Engineer: This site on a bacterial GFA family protein mixes exposed hydrophobic side chains with serines, arginines and acidic loop residues. How does a minibinder satisfy such varied chemistry?

Target: MLKGSCLCGAVTYEFDGEIDHIVCCHCSICRKYSGTAFATGSRIERSKFRLLTGTESLKEYQSSPGVHRVSCANCTSPLFTRRDATPDTLILRLGSLDTKLSAKPAAHIFVGDKAEWFDICDGMPQYETAP

Starting binder: GLSKKERFELAEEIVKELFAEFNFPPRADKAAMIEKLAEIFDEKPPEEVTEDDILRVMAKGGLGHDMIDHAEELLAEMKDVYENR

Backbone model:
């Protein structure tokens, strides 16, 4: 059982599954939304994800038609993305996890949009867009 | 084959139709997408454009990861515009 939360603690969740596919996305949307050189995420089964508290404290931003980026309305912590095209999944923002993971990132994607001030030094596969 | 001018005009037409079909948000950089698609047409004929190529166009428009699940549909629409011109 994995558990996570936003920065202020108003939103908490659990995920009854495994995080085994982690990507680092360097596209401009992910950089702006996360406020970082890249966002980390894992596509997870929605049916195994449960909000424990703070459902009323969520705010959604539709960054493109059918793509909904979900954050805490109070502290703005990014939590997950949901996509209309794949309604049975979420993309969990791994910076919100409280439980320790043993899994490592599998790849860097959208490296063609990488921030010029950041160097990837971990030796993992890099894709200009996606595998 | 297409001339350089014709390749750019085709890229303009395609990007215009992609905006209409997929309702890209106003923040999307249409000019950057047109330029990138025209560059791709300078490298290969339109029939050889791949899903990866169209995602490069999306990334230049500021739509990168949002469009990852639509690559097949985007490519199909691009090729439809090309084949029906």
């Amino acid at each position: 059982m994995l558990k996570g939360s936003c920065l202020c603690g108003a939103v908490t969740y659990e995920f009854d599954g495994e995080i085994d596919h982690i990507v680092c996305c360097h596209c401009s949307i992910c950089r702006k939304y996360s406020g970082t050189a890249f966002a980390t995420g894992s596509r997870i089964e929605r049916s195994k994800f449960r909000l424990l508290t703070g459902t009323e404290s969520l705010k959604e931003y539709q960054s493109s038609p059918g793509v909904h980026r979900v954050s805490c309305a109070n502290c703005t912590s990014p939590l997950f993305t949901r996509r209309d095209a794949t309604p049975d999944t979420l993309i969990l923002r791994l910076g919100s996890l409280d439980t320790k993971l043993s899994a490592k990132p599998a790849a860097h994607i959208f490296v063609g949009d990488k921030a010029e001030w950041f160097d990837i030094c971990d030796g993992m596969p890099q894709y200009e867009t996606a595998p | 084959g297409l001339s350089k001018k014709e390749r750019f005009e085709l890229a303009e037409e395609i990007v215009k139709e992609l905006f209409a079909e997929f309702n890209f948000p106003p923040r999307a950089d249409k000019a950057a997408m047109i330029e990138k698609l025209a560059e791709i047409f300078d490298e290969k004929p339109p029939e050889e454009v791949t899903e990866d190529d169209i995602l490069r166009v999306m990334a230049k428009g500021g739509l990168g990861h949002d469009m990852i699940d639509h690559a097949e549909e985007l490519l199909a629409e691009m090729k439809d515009v090309y084949e029906n011109r």

Analyst: It starts with helix 3, helix 4 and a loop against the site. All structures and binding outcomes here are computed predictions, not measurements. Each mutant is compared with the baseline, the best design so far.

Engineer: What about L55Q/D66H? Binder L55 rests on target T129. Binder D66 touches target I29 and V67, hydrogen-bonds to S63 and S64, and pairs with R69.

Analyst: That is predicted to be very harmful, with no reliable binding arrangement. Losing the carboxylate that suits those hydroxyls and arginine may explain it, though either change could contribute.

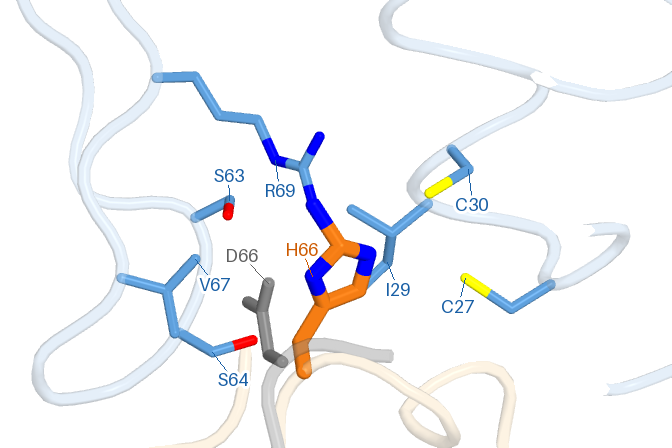
D66H near target S63, S64 and R69, with the old side chain gray, the new orange and target residues blue. Dashes in these pictures mark polar contacts in a single prediction; a bond that most other predictions lack is treated as absent in the text.

Engineer: And L63F/H65L? Binder L63 grazes target I29 and S64, while binder H65 lies against target C25, C30, I109 and F110.

Analyst: The pair is predicted to be harmful. Binder F63 stays peripheral, and L65 keeps most of histidine's contacts but loses target I109. Neither change can be singled out.

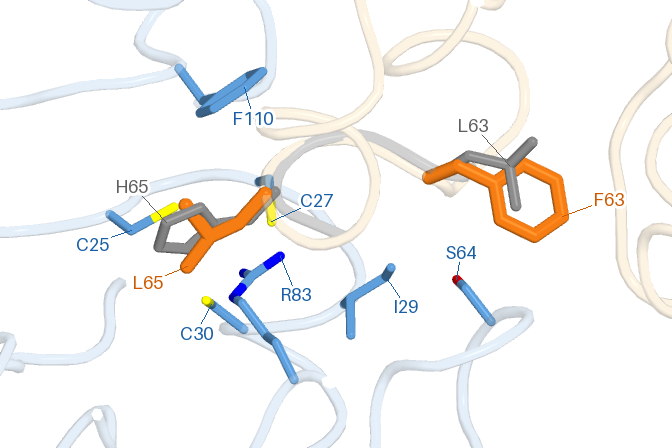
L63F/H65L near target C25, I29, C30 and F110.

Engineer: P25D/G64I? Binder P25 skims target S63 through P65, and binder G64 skims target C27, I29 and F110.

Analyst: The prediction is severely harmful, and no dependable pose emerges. Proline and glycine both shape backbones, so either replacement might distort the binding face.

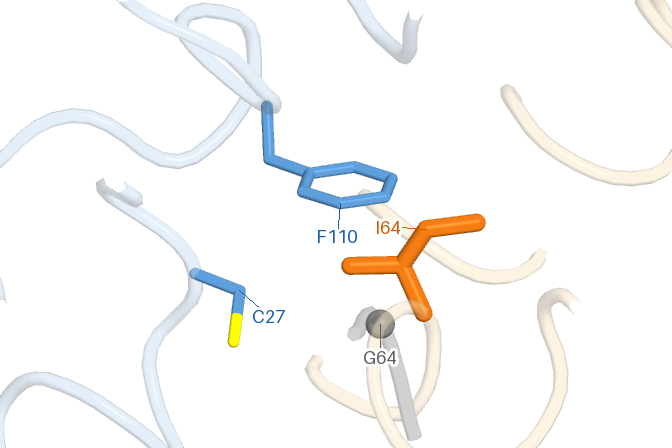
G64I near target C27 and F110.

Engineer: What does I68M do, where the binder's isoleucine meets target F110 and A130?

Analyst: It is predicted to be harmless, with no real gain, so the baseline stays. Methionine touches the same residues, suggesting that either hydrophobic shape serves.

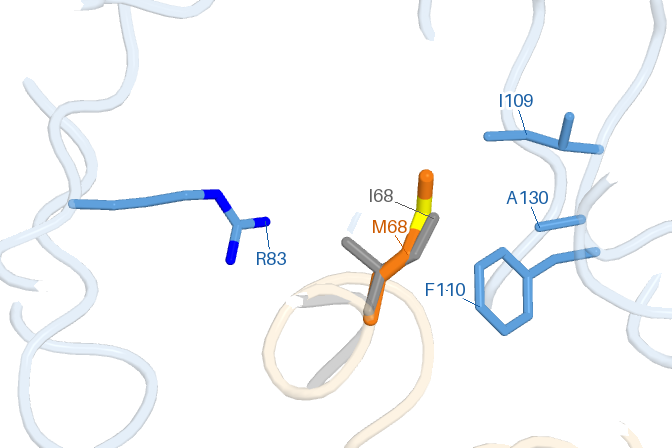
I68M near target F110 and A130.

Engineer: Consider F22I/L55E. Binder F22 brushes target P65, and L55 leans on target T129.

Analyst: Together they are predicted to be very harmful, leaving no trustworthy pose. Glutamate may be unwelcome near target E128, or replacing phenylalanine may disturb the binder's fold.

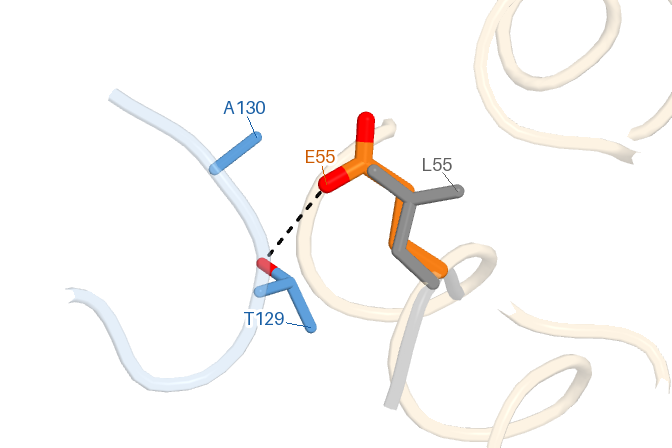
L55E near target T129 and A130.

Engineer: F22Y/G64S adds hydroxyls at binder positions that only brush target P65 and the F110 area, respectively. What happens?

Analyst: Strongly harmful is the prediction. Binder Y22 has no consistent target contact, while binder S64 presses against target F110. Perhaps position 64 lacks room for a side chain, though tyrosine could share the blame.

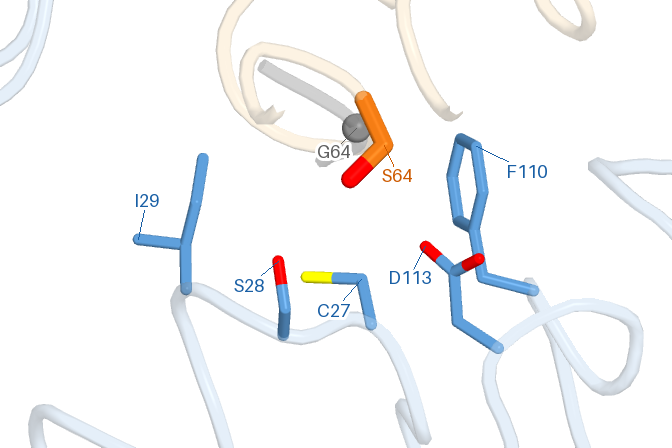
G64S near target C27, I29 and F110.

Engineer: How about L55K/A59L? Binder L55 touches target T129, and binder A59 touches target F110.

Analyst: This mutant is predicted to be harmful. Lysine keeps target T129 and leucine extends to target G112 and D113, but binder R56 loses T129. Giving up hydrophobic L55 may outweigh the added contact.

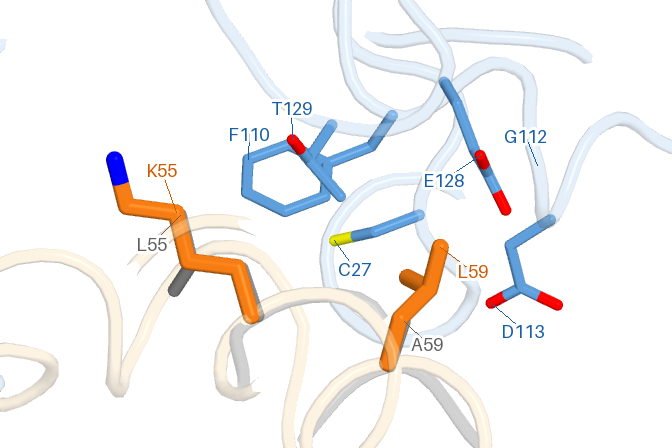
L55K/A59L near target F110, G112, D113 and T129.

Engineer: Then R56Y/A59H? Binder R56 lies along target E128 and T129, with A59 beside target F110.

Analyst: These changes are predicted to be highly harmful, and the binder's placement becomes uncertain. The rings may fit poorly, and a positive charge near target E128 disappears.

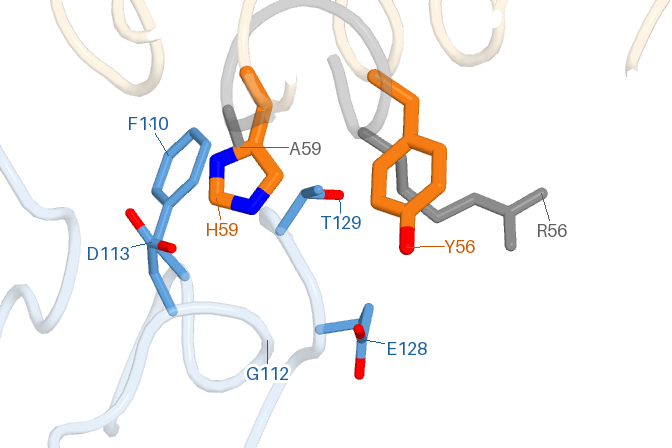
R56Y/A59H near target F110, E128 and T129.

Engineer: What of L63F alone, replacing the binder leucine that grazes target I29 and S64?

Analyst: By itself it is predicted to be harmful. The ring settles against target S64, and binder D66 loses its backbone hydrogen bond to target R83. The contacts don't establish a cause, but this change could account for the L63F/H65L result.

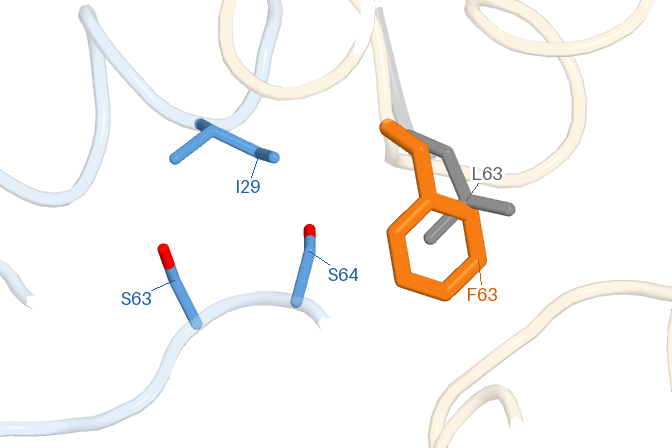
L63F near target I29, S63 and S64.

Engineer: H65F/D66M? Binder H65 meets target C25, C30, I109 and F110, and D66 bonds to the target's serines and R69.

Analyst: The predicted effect is very harmful, with no convincing complex. Methionine cannot reproduce aspartate's polar network, and phenylalanine may crowd the cysteines.

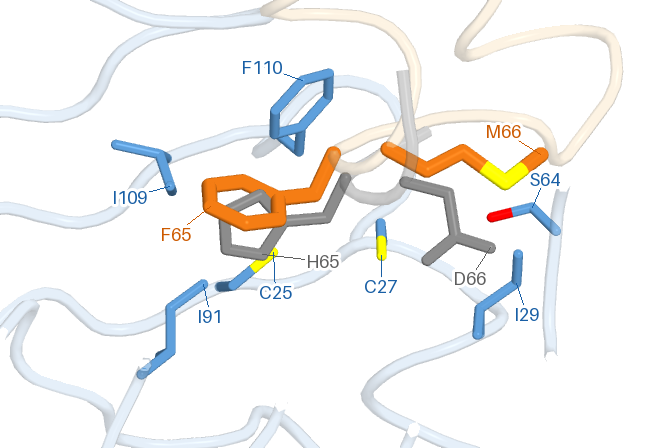
H65F/D66M near target C25, I29, S64 and F110.

Engineer: And A59M, where the binder's alanine reaches only target F110?

Analyst: It is predicted to be helpful and enters the baseline. Methionine spans target F110, G112, D113 and T129, so its flexible chain probably fills space that alanine leaves empty. Leucine reaches less of this patch, but its companion change clouds that comparison.

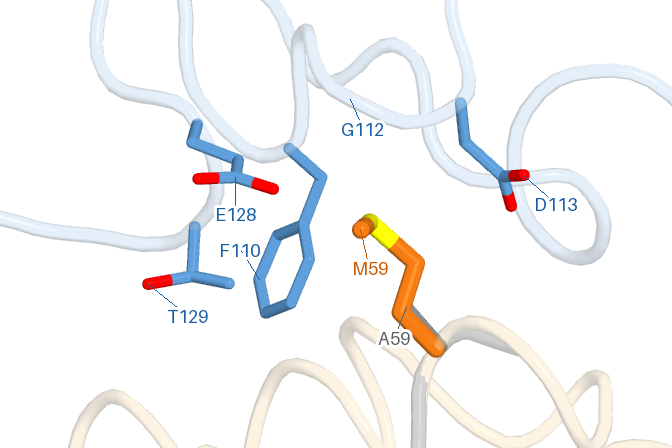
A59M near target F110, G112, D113 and T129.

Engineer: What about D52N/R56K? Binder D52 hydrogen-bonds to target T129 but sits near acidic E128, with which binder R56 now forms a salt bridge.

Analyst: The pair is predicted to be helpful, and both changes carry forward. Asparagine keeps the T129 bond and adds one to the backbone of target A130. Lysine keeps the salt bridge and touches T129. Relieving repulsion is a plausible reason, though neither change is isolated.

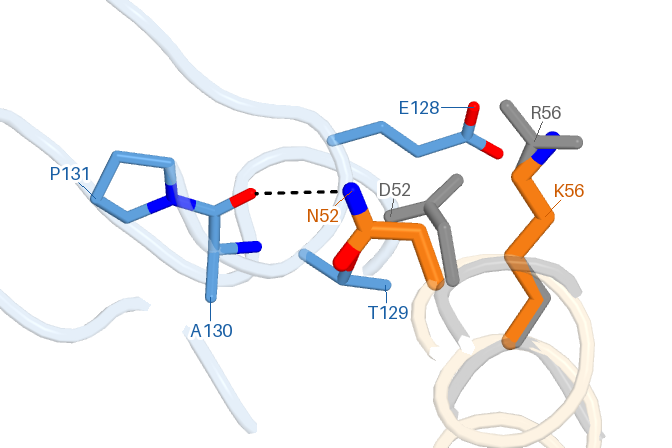
D52N/R56K near target E128, T129 and A130.

Engineer: R27Q/D66R? Binder R27 touches target I29 and bonds to the backbone of target S63, while D66 pairs with target R69.

Analyst: That is predicted to be severely harmful, with no credible pose. The charge reversal probably turns attraction to target R69 into repulsion.

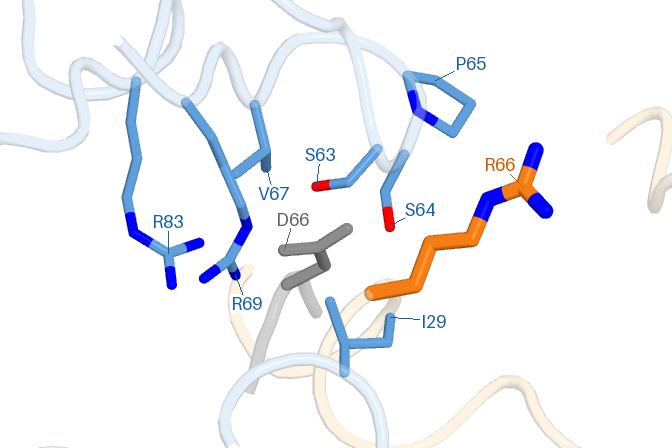
D66R near target S63, S64, R69 and R83.

Engineer: Suppose R27Q/K56W instead. Binder R27 contacts target I29 and S63, and K56 pairs with target E128.

Analyst: Here the prediction is harmful. Glutamine keeps the backbone bond but loses target I29. Tryptophan reaches target G112 but forfeits the salt bridge. Either loss might matter.

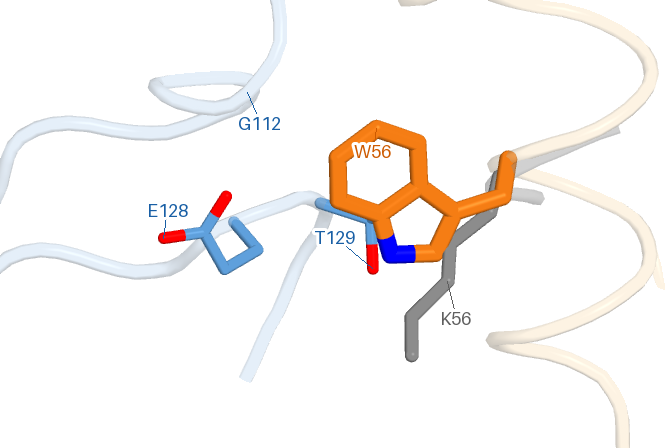
K56W near target G112, E128 and T129.

Engineer: And R27D, replacing that same binder arginine against target I29 and S63?

Analyst: It is predicted to be harmful. Aspartate makes no lasting target contact, probably because it is too short and cannot donate arginine's hydrogen bond.

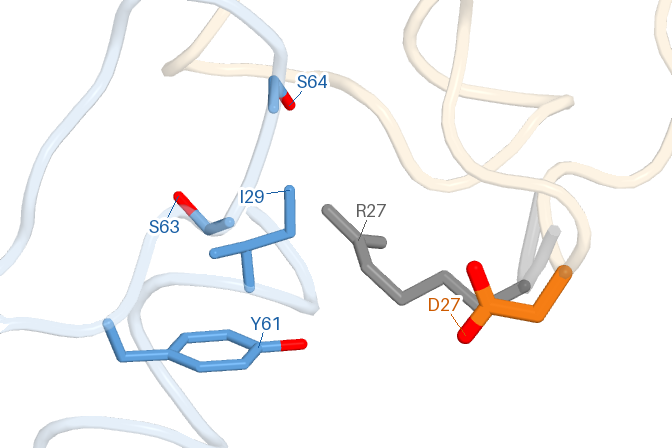
R27D near target I29 and S63.

Engineer: What does G64I do alone? The binder's glycine lightly touches target C27, I29 and F110.

Analyst: Even alone, it is predicted to be very harmful. Isoleucine contacts target F110 and T129, but binder R27 loses target I29, L55 loses T129, and N52 loses its A130 bond. Added bulk seems to displace the binder, consistent with the earlier mutants at this position.

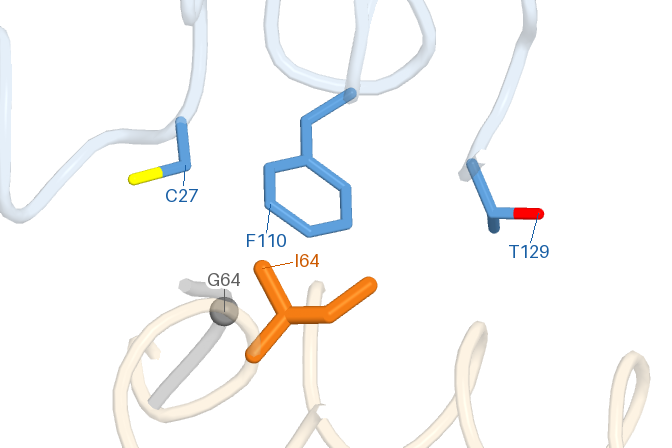
G64I near target C27, F110 and T129.

Engineer: How about H65S/H70M? Binder H65 lies against target C25, C30, I109 and F110, and binder H70 just reaches target A85.

Analyst: This is predicted to be helpful and becomes the baseline. Binder S65 gives up the cysteines and I109, keeps F110, and hydrogen-bonds to target R69. Binder D69 gains a hydrogen bond to target T86, though I68 loses F110. A small polar residue may seat the helix better, but M70, still peripheral, could contribute.

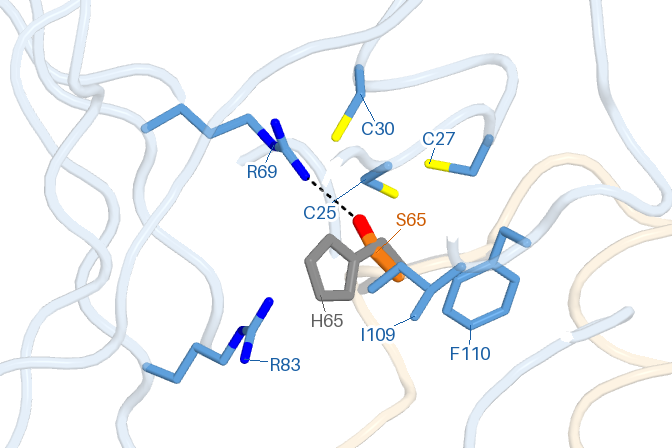
H65S near target C25, R69, R83 and F110.

Engineer: Which design is best overall?

Analyst: That one, carrying D52N/R56K/A59M/H65S/H70M. Its interface is confidently modelled, and it is predicted to bind far better than the start.

Final binder: GLSKKERFELAEEIVKELFAEFNFPPRADKAAMIEKLAEIFDEKPPEEVTENDILKVMMKGGLGSDMIDMAEELLAEMKDVYENR

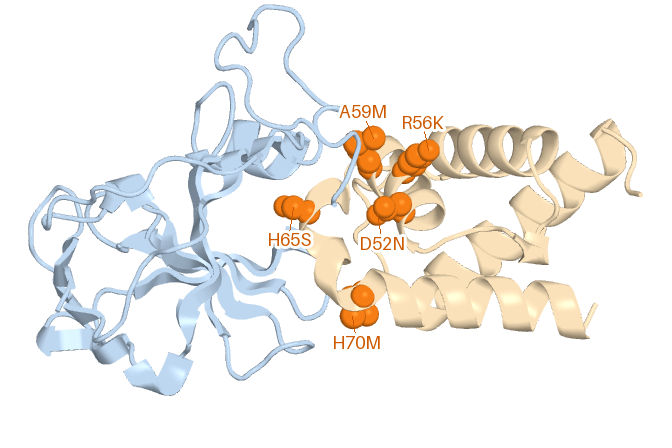
The final complex, with the target pale blue, the binder pale orange and changed side chains as orange spheres.

Engineer: So what does this target want?

Analyst: The predictions favor a polar anchor on binder helix 4: D66 for target S63, S64 and R69, and D69 for target R43 and R83, although binder position 69 is never varied. Serine suits binder position 65, at least alongside M70, and position 68 accepts isoleucine or methionine.

On helix 3, they favor flexible, hydrophobic M59 over target F110, with neutral N52 and positive K56 facing target E128 and T129. In the loop, binder R27 supplies reach and a hydrogen bond donor.

They argue against bulk at binder G64, phenylalanine at 63 and aspartate at 27. Replacing binder D66 or L55, or putting rings at 56, also looks unfavorable, though that evidence comes only from paired changes.